# Mutating a minibinder against an Ancylobacter DUF6950 protein

How does a small protein grip a surface where nonpolar patches lie among charged side chains and exposed backbone? It must cover the nonpolar parts without stripping water from polar groups that it cannot pair. That is the problem posed by this site on a DUF6950 family protein from Ancylobacter, whose sequence here may represent a single domain.

Target sequence: MLASYLRELARHPHVWGERDCILIVADWWRLNHGLDPAASWRGTYHDEEGCRARLAERGGLLRVVRSAMREAGARRTFEPILGDVGLARAGDVIVGAIALGGGRWIGKSPEGIARFRARHVIAWSLR

Starting binder, 63 residues: RRRERSRFTFDVAGREIDVEVVQLPDGSLRAVVDLDGEQISASGESLYDVFRLIFRRVRARLR

The two are predicted to dock like this:
């Protein structure tokens, strides 16, 4: 399931408020659990400035994502494995990402997907 | 911190491209790619911006 999800994701461009680094993680969660942790966020912003403003209004990316995942019933993990979800720190930037295991992550790029190594800020077990 | 740069791997036009990104003192980002011995770079205010710019330039070199 993850491989086919990533293949599809790699074929489509980044779209703020529809298919961005946070929402692709929420889509993956929804495909596996049937609940959308980002339901109230979809379509509420249309560019990076709008995304940043919405997050700032609610206390920042970390607070927003933690609250959404807690409401979705997600269990924290401290050693993410293949398919787990989280926020990864790439340098000084924090992004939503799907774990490949061993400190490797997948994120959304403008035209496809990106692979990178990073420590997670916070992560949740897919199951 | 532990790293001064981040490295991201992408597929662009069937090629695996490694992009290094560093945050500059003013808070902006600079992305750098070494494509067949030639250095390509771009600067922007976000990961999205620098990736979009770097991909455009990489694609132009591969056609």
């Amino acid at each position: 399931m993850l491989a086919s999800y990533l293949r599809e994701l790699a074929r489509h461009p980044h779209v703020w408020g529809e298919r961005d680094c946070i929402l692709i993680v929420a889509d993956w969660w929804r495909l596996n659990h049937g609940l959308d942790p980002a339901a109230s966020w979809r379509g509420t912003y249309h560019d990076e400035e709008g995304c940043r403003a919405r997050l700032a209004e609610r206390g920042g990316l970390l607070r927003v994502v933690r609250s959404a995942m807690r409401e979705a019933g997600a269990r924290r993990t401290f050693e993410p494995i293949l398919g787990d979800v989280g926020l990864a720190r790439a340098g000084d930037v924090i992004v939503g990402a799907i774990a490949l295991g061993g400190g490797r992550w997948i994120g959304k790029s403008p035209e496809g997907i990106a692979r990178f190594r990073a420590r997670h800020v916070i992560a949740w077990s897919l199951r | 911190r532990r790293r001064e740069r981040s490295r991201f791997t992408f597929d662009v036009a069937g090629r695996e491209i490694d992009v290094e990104v560093v945050q500059l003192p003013d808070g902006s980002l600079r992305a750098v790619v070494d494509l067949d011995g030639e250095q390509i770079s771009a600067s922007g205010e976000s990961l999205y911006d620098v990736f979009r710019l770097i991909f455009r330039r990489v694609r132009a070199r591969l056609r």

Every structure and every verdict on binding here is computed, not measured.

At the start, the binder's first strand pairs with the target's backbone at R115, while its helix lies against target H14, W16 and the loop from S109 to E111. Mutations are always in the binder, and each variant is built on and compared with the best design so far.

1. According to the prediction, R2E+Q23H binds about as well as the starting design. Loop position 2 has no lasting target contact with either charge. On the second strand, H23 rests against target D92 just as glutamine did. Neither mutation is kept.

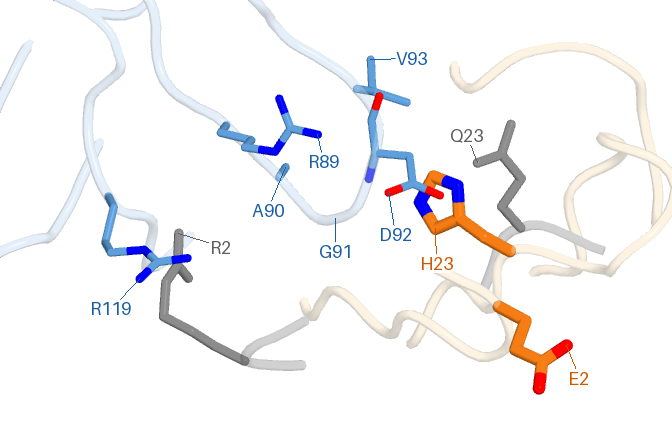
R2E+Q23H near target D92 and V93, with old side chains in gray, new ones in orange and target residues in blue. Here and below, any dashes link polar atoms that lie close in one sampled model; the description keeps to bonds found in a majority of the models.

2. With Y48F+F51L, predicted binding holds steady. In the helix, F48 still meets target H14, W16 and P110, suggesting that the tyrosine hydroxyl is dispensable, and L51 still covers P110. Binder F8 gains contact with target A114, while binder S6 and F55 lose touch with A90 and S109, respectively. The starting design stays.

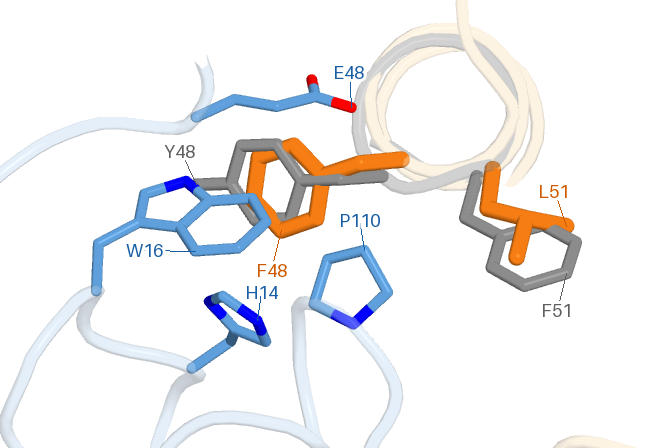
Y48F+F51L with target H14, W16 and P110.

3. F8H is predicted to be severely detrimental to binding. On the first strand, F8 lies against target A90 and F116; with histidine, the complex cannot be modelled reliably. A smaller, more polar ring probably suits this nonpolar patch poorly, and F8 remains.

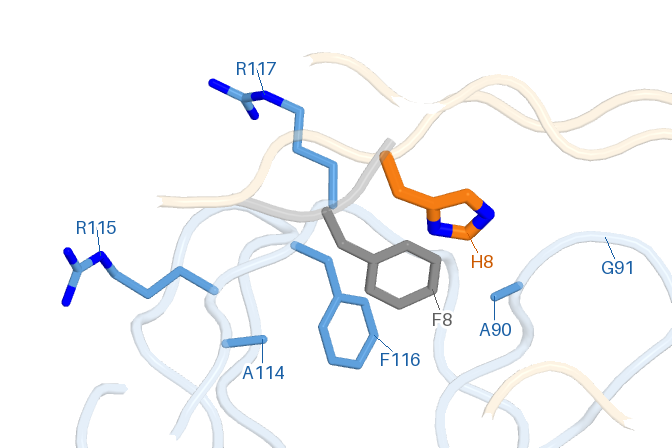
F8H beside target A90, A114 and F116.

4. With R52L applied, binding is presumably maintained. The helix arginine lay against target P110, whereas leucine only grazes it. Elsewhere, binder L29 picks up target V93. The positive charge seems unnecessary, but the mutation is not adopted.

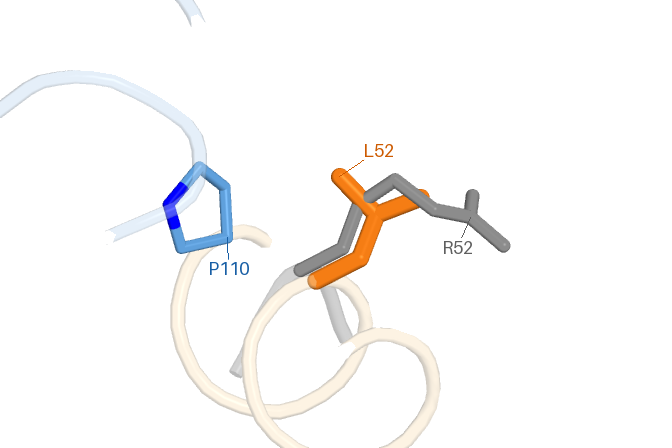
R52L next to target P110.

5. As a result of F10L+Q23R, predicted affinity rises. On the first strand, L10 keeps phenylalanine's contact with target A114 but loses S109. R23 still rests on target D92 and adds a salt bridge, while binder S6 loses its hydrogen bond to the G91 backbone. The new charge pair is a plausible cause, though the mutations are not tested separately. Both are carried forward.

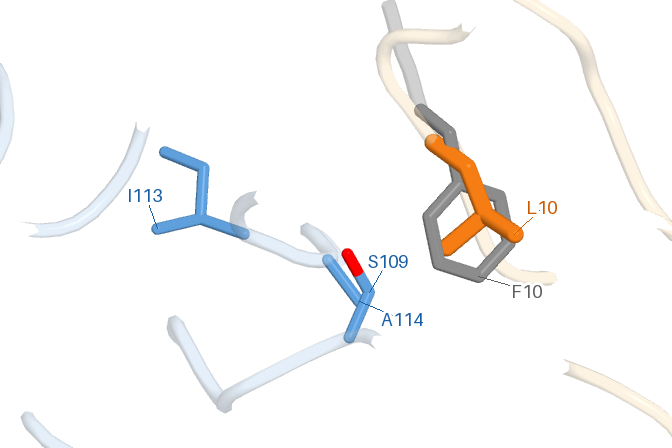
F10L with target S109, I113 and A114.

6. Modelled binding worsens with F55R. In the helix, phenylalanine lies against target E111, and arginine keeps that contact while adding a salt bridge. The contacts do not explain the decline. Perhaps an exposed charge pair cannot repay the cost of restraining a flexible side chain in place of a ring. F55 stays.

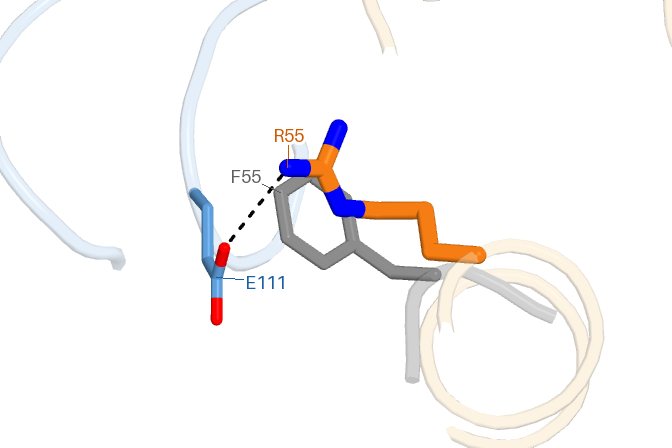
F55R facing target E111.

7. The E4Q+F8L variant is predicted to bind far worse than the best design so far. Loop residue E4 touched target G91 and sat near the like charge of D92, while F8 covered A90 and F116. No trustworthy arrangement emerges for the variant. Removing a repulsion would ordinarily help, so suspicion falls on the lost ring, without proof. Both mutations are dropped.

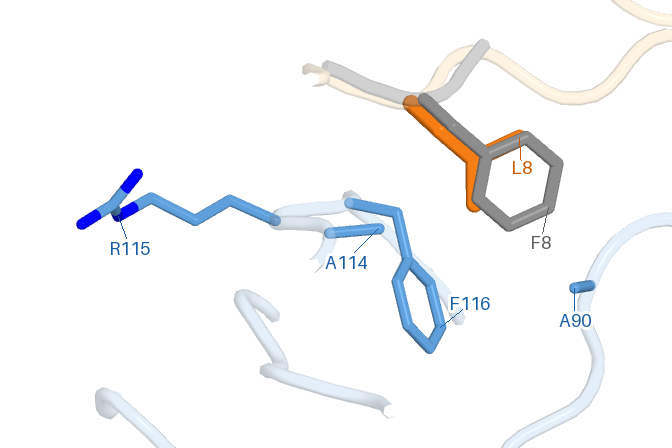
F8L with target A90, A114 and F116.

8. For R7M+E16Q, computed binding is essentially unchanged. Position 7 on the first strand only brushes target R115, F116 and R117 with either side chain. On the second strand, Q16 gives up glutamate's salt bridge to R115, which suggests that this pair contributes little. Neither mutation is retained.

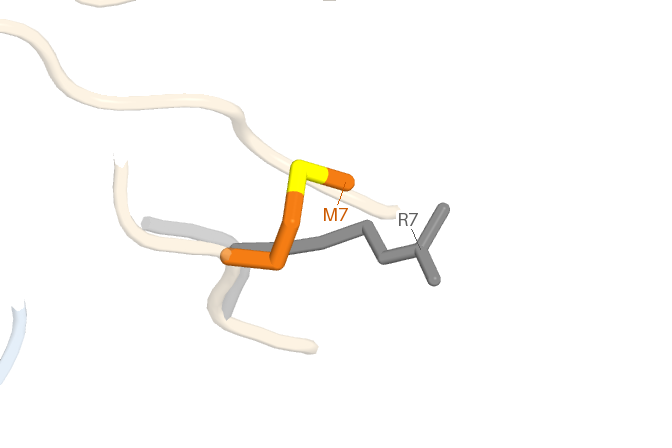
R7M, with no target residue close enough to be drawn.

9. Applied to this binder, S6V is predicted to benefit binding. Both side chains touch target A90 from the first strand, but valine offers a nonpolar surface to alanine's methyl group, and its branched shape favors strands. Either property could account for the gain. This becomes the best design so far.

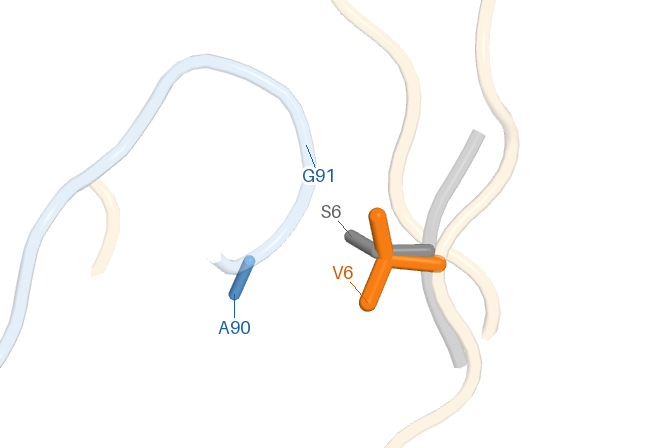
S6V beside target A90 and G91.

10. With F8Y+D11E, binding is expected to stay about level. Y8 covers target A90 and F116 as phenylalanine does, so there appears to be room for a hydroxyl on the ring. Further along the strand, D11 skimmed target I113, and E11 makes no persistent contact. Neither is adopted.

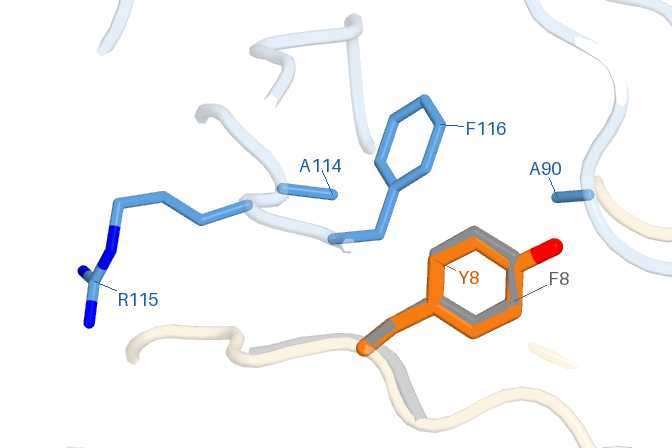
F8Y against target A90 and F116.

11. As a result of F8L alone, predicted affinity is lost. Leucine still touches target F116 but no longer reaches A90. Nonpolar character is apparently not enough: a broad ring seems needed to span both. The decline is milder than in variant 7, which also carried E4Q and lacked V6. F8 is retained.

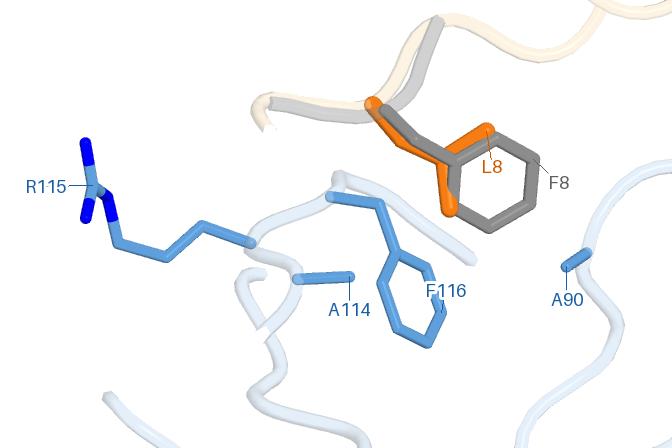
F8L near target A90 and F116.

12. Predicted binding holds with V12I+E16L. Position 12 on the first strand stays clear of the target, and L16 forfeits the salt bridge to target R115, again at no evident cost. Binder L10 gains target S109, while binder T9 loses its packing against R115. The design is left as it was.

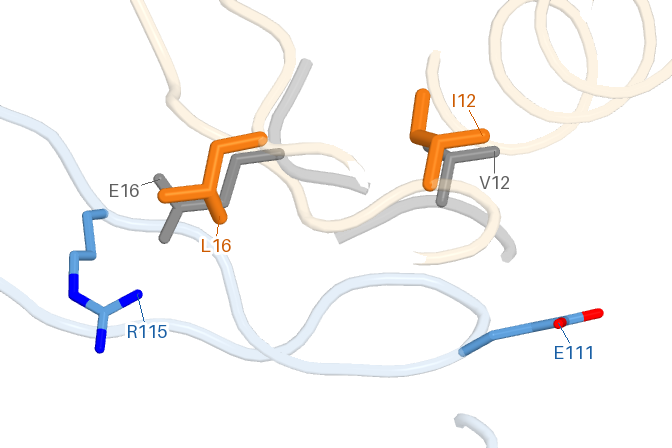
V12I+E16L with target E111 and R115.

13. According to the prediction, T9I+V12I binds no differently from the best design so far. Like threonine, I9 lies against target R115 and hydrogen-bonds to it backbone to backbone, a link that does not require a particular side chain. I12 again finds no partner. Neither mutation goes forward.

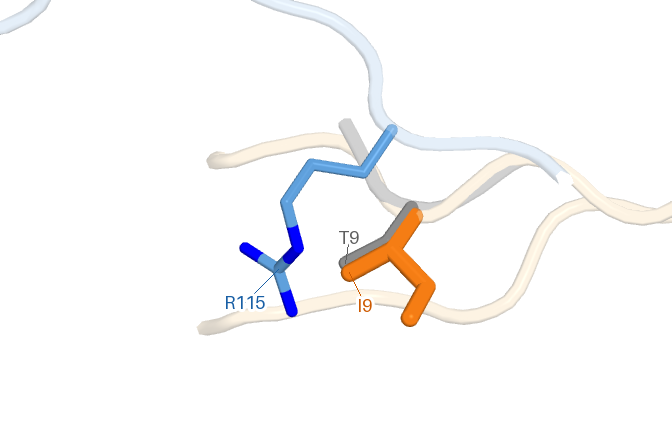
T9I alongside target R115.

14. With F8E+Y48W, predicted binding deteriorates sharply. F8 covered target A90 and F116, and Y48 met H14, W16 and P110, but the variant has no dependable bound structure. Putting a charge on the nonpolar patch could be enough to cause this, so tryptophan cannot be judged separately. Both are discarded.

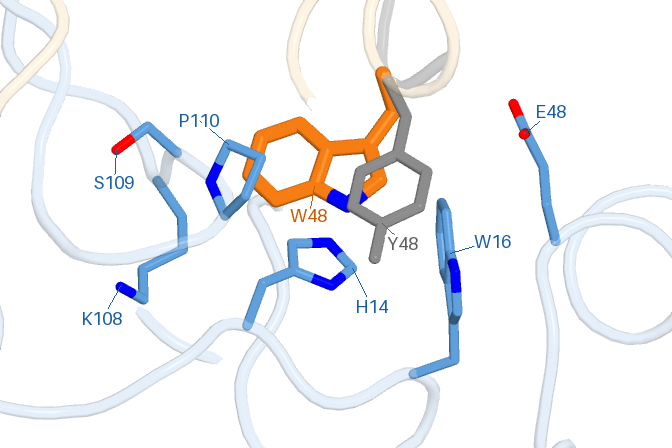
Y48W laid onto the earlier design's pose, with target H14, W16 and P110.

15. R52L+F55H is predicted to be beneficial for binding. In the helix, L52 now sits against target P110, which arginine only grazed in the preceding design. H55 keeps the E111 contact, adds P110 and hydrogen-bonds to S109. A compact polar ring may suit this loop better than the arginine of variant 6. R52L alone was neutral on the starting design, which points to histidine or the combination. Both are carried forward.

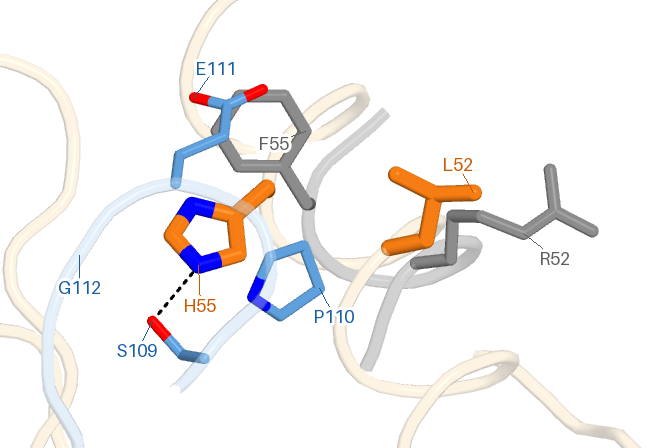
R52L+F55H against target S109, P110 and E111.

16. With V6N applied, binding is presumably reduced. Asparagine leaves target A90 to touch G91 and hydrogen-bond to its backbone. Meanwhile, binder H55 loses S109 and P110, and binder R59 loses its salt bridge to E111. As with serine, a polar group seems a poorer match for A90 than valine, which stays.

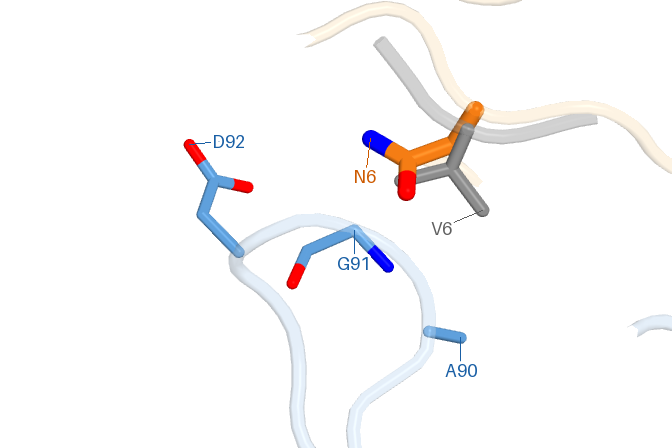
V6N near target A90, G91 and D92.

17. As a result of S43Q+F51L, predicted affinity increases. Position 43, on the fourth strand, has no stable target contact before or after, and L51 covers target P110 as phenylalanine did. Binder V6, F8 and L47 gain target G91, A114 and V93, respectively. H55 loses S109 and P110, and R59 its salt bridge, so those contacts appear dispensable. The smaller leucine may let the binder settle differently, but F51L brought no gain in variant 2 and is not isolated here. Both mutations are kept.

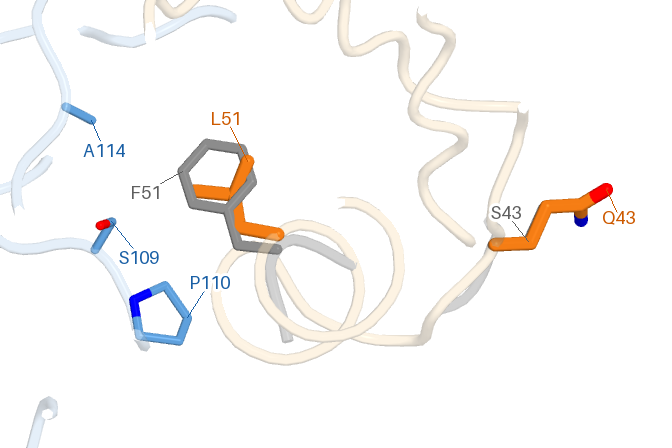
S43Q+F51L, with target S109, P110 and A114.

18. Modelled binding worsens greatly with S46W+L51F. In the loop before the helix, S46 hydrogen-bonds to target E48; tryptophan instead presses against target E48 and R52. F51 still meets P110. Binder V6, F8 and L52 lose target G91, A114 and E111, respectively, although L10 gains S109 and Y48 bonds to the K108 backbone. The added bulk may shift the binder, with the blame undivided between the mutations. Neither is kept.

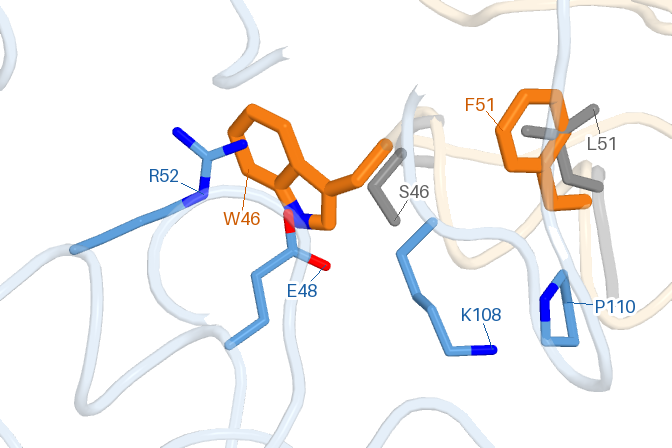
S46W+L51F with target E48, R52 and P110.

19. The Y48H variant is predicted to bind about as well as the best design so far. Histidine preserves the contacts with target H14, W16 and P110 and adds a hydrogen bond to H14. That bond may merely offset the cost of burying a more polar ring. Y48 remains.

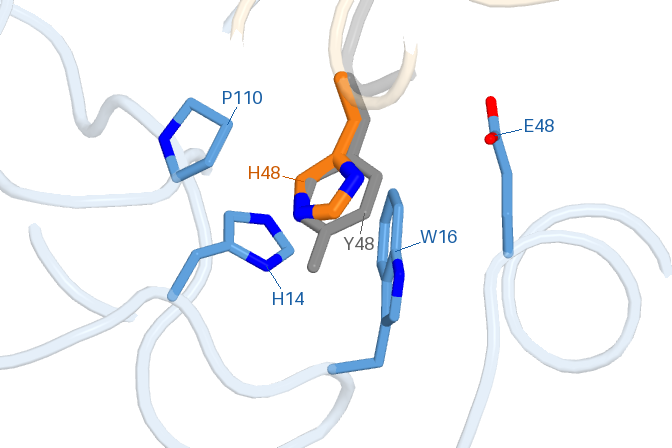
Y48H with target H14, W16 and P110.

The best design overall is variant 17, carrying S6V+F10L+Q23R+S43Q+F51L+R52L+F55H. It is predicted to bind far better than the start, and its interface is modelled with confidence.

Final sequence: RRRERVRFTLDVAGREIDVEVVRLPDGSLRAVVDLDGEQISAQGESLYDVLLLIHRRVRARLR

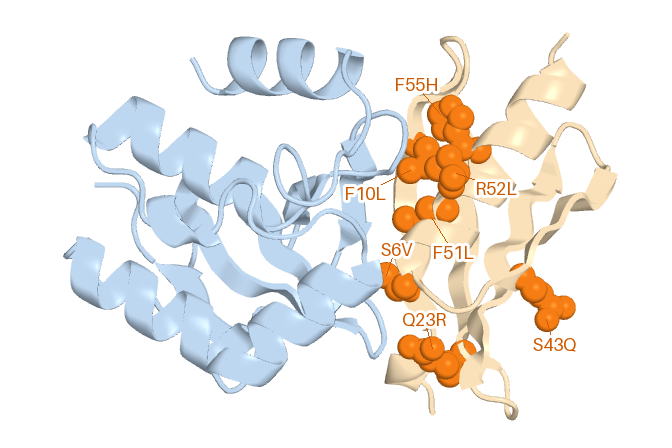
The final complex, with the target in pale blue, the binder in pale orange and side chains that differ from the start as orange spheres.

What does this target want from a binder? Along the first strand, the predictions favor phenylalanine or tyrosine at position 8 to span target A90 and F116, with valine at position 6 against A90. Position 9 supplies backbone pairing with target R115 and accepts threonine or isoleucine. Leucine at 10, on target A114, and arginine at 23, paired with target D92, are favored together.

Along the helix, the predictions favor keeping a ring at position 48 against target H14, W16 and P110, where tyrosine, phenylalanine and histidine all appear acceptable. Leucines at 51 and 52 cover P110, and histidine at 55 lies against E111, though each was adopted as part of a pair. Serine at 46 retains a hydrogen bond to target E48.

The predictions argue against histidine, leucine and probably any acid at position 8, small polar side chains at 6, arginine at 55, and tryptophan at 46 combined with phenylalanine at 51. They also give little reason to chase polar contacts for their own sake: the salt bridge from position 16 appears expendable, and an added hydrogen bond or charge pair often brings no predicted gain.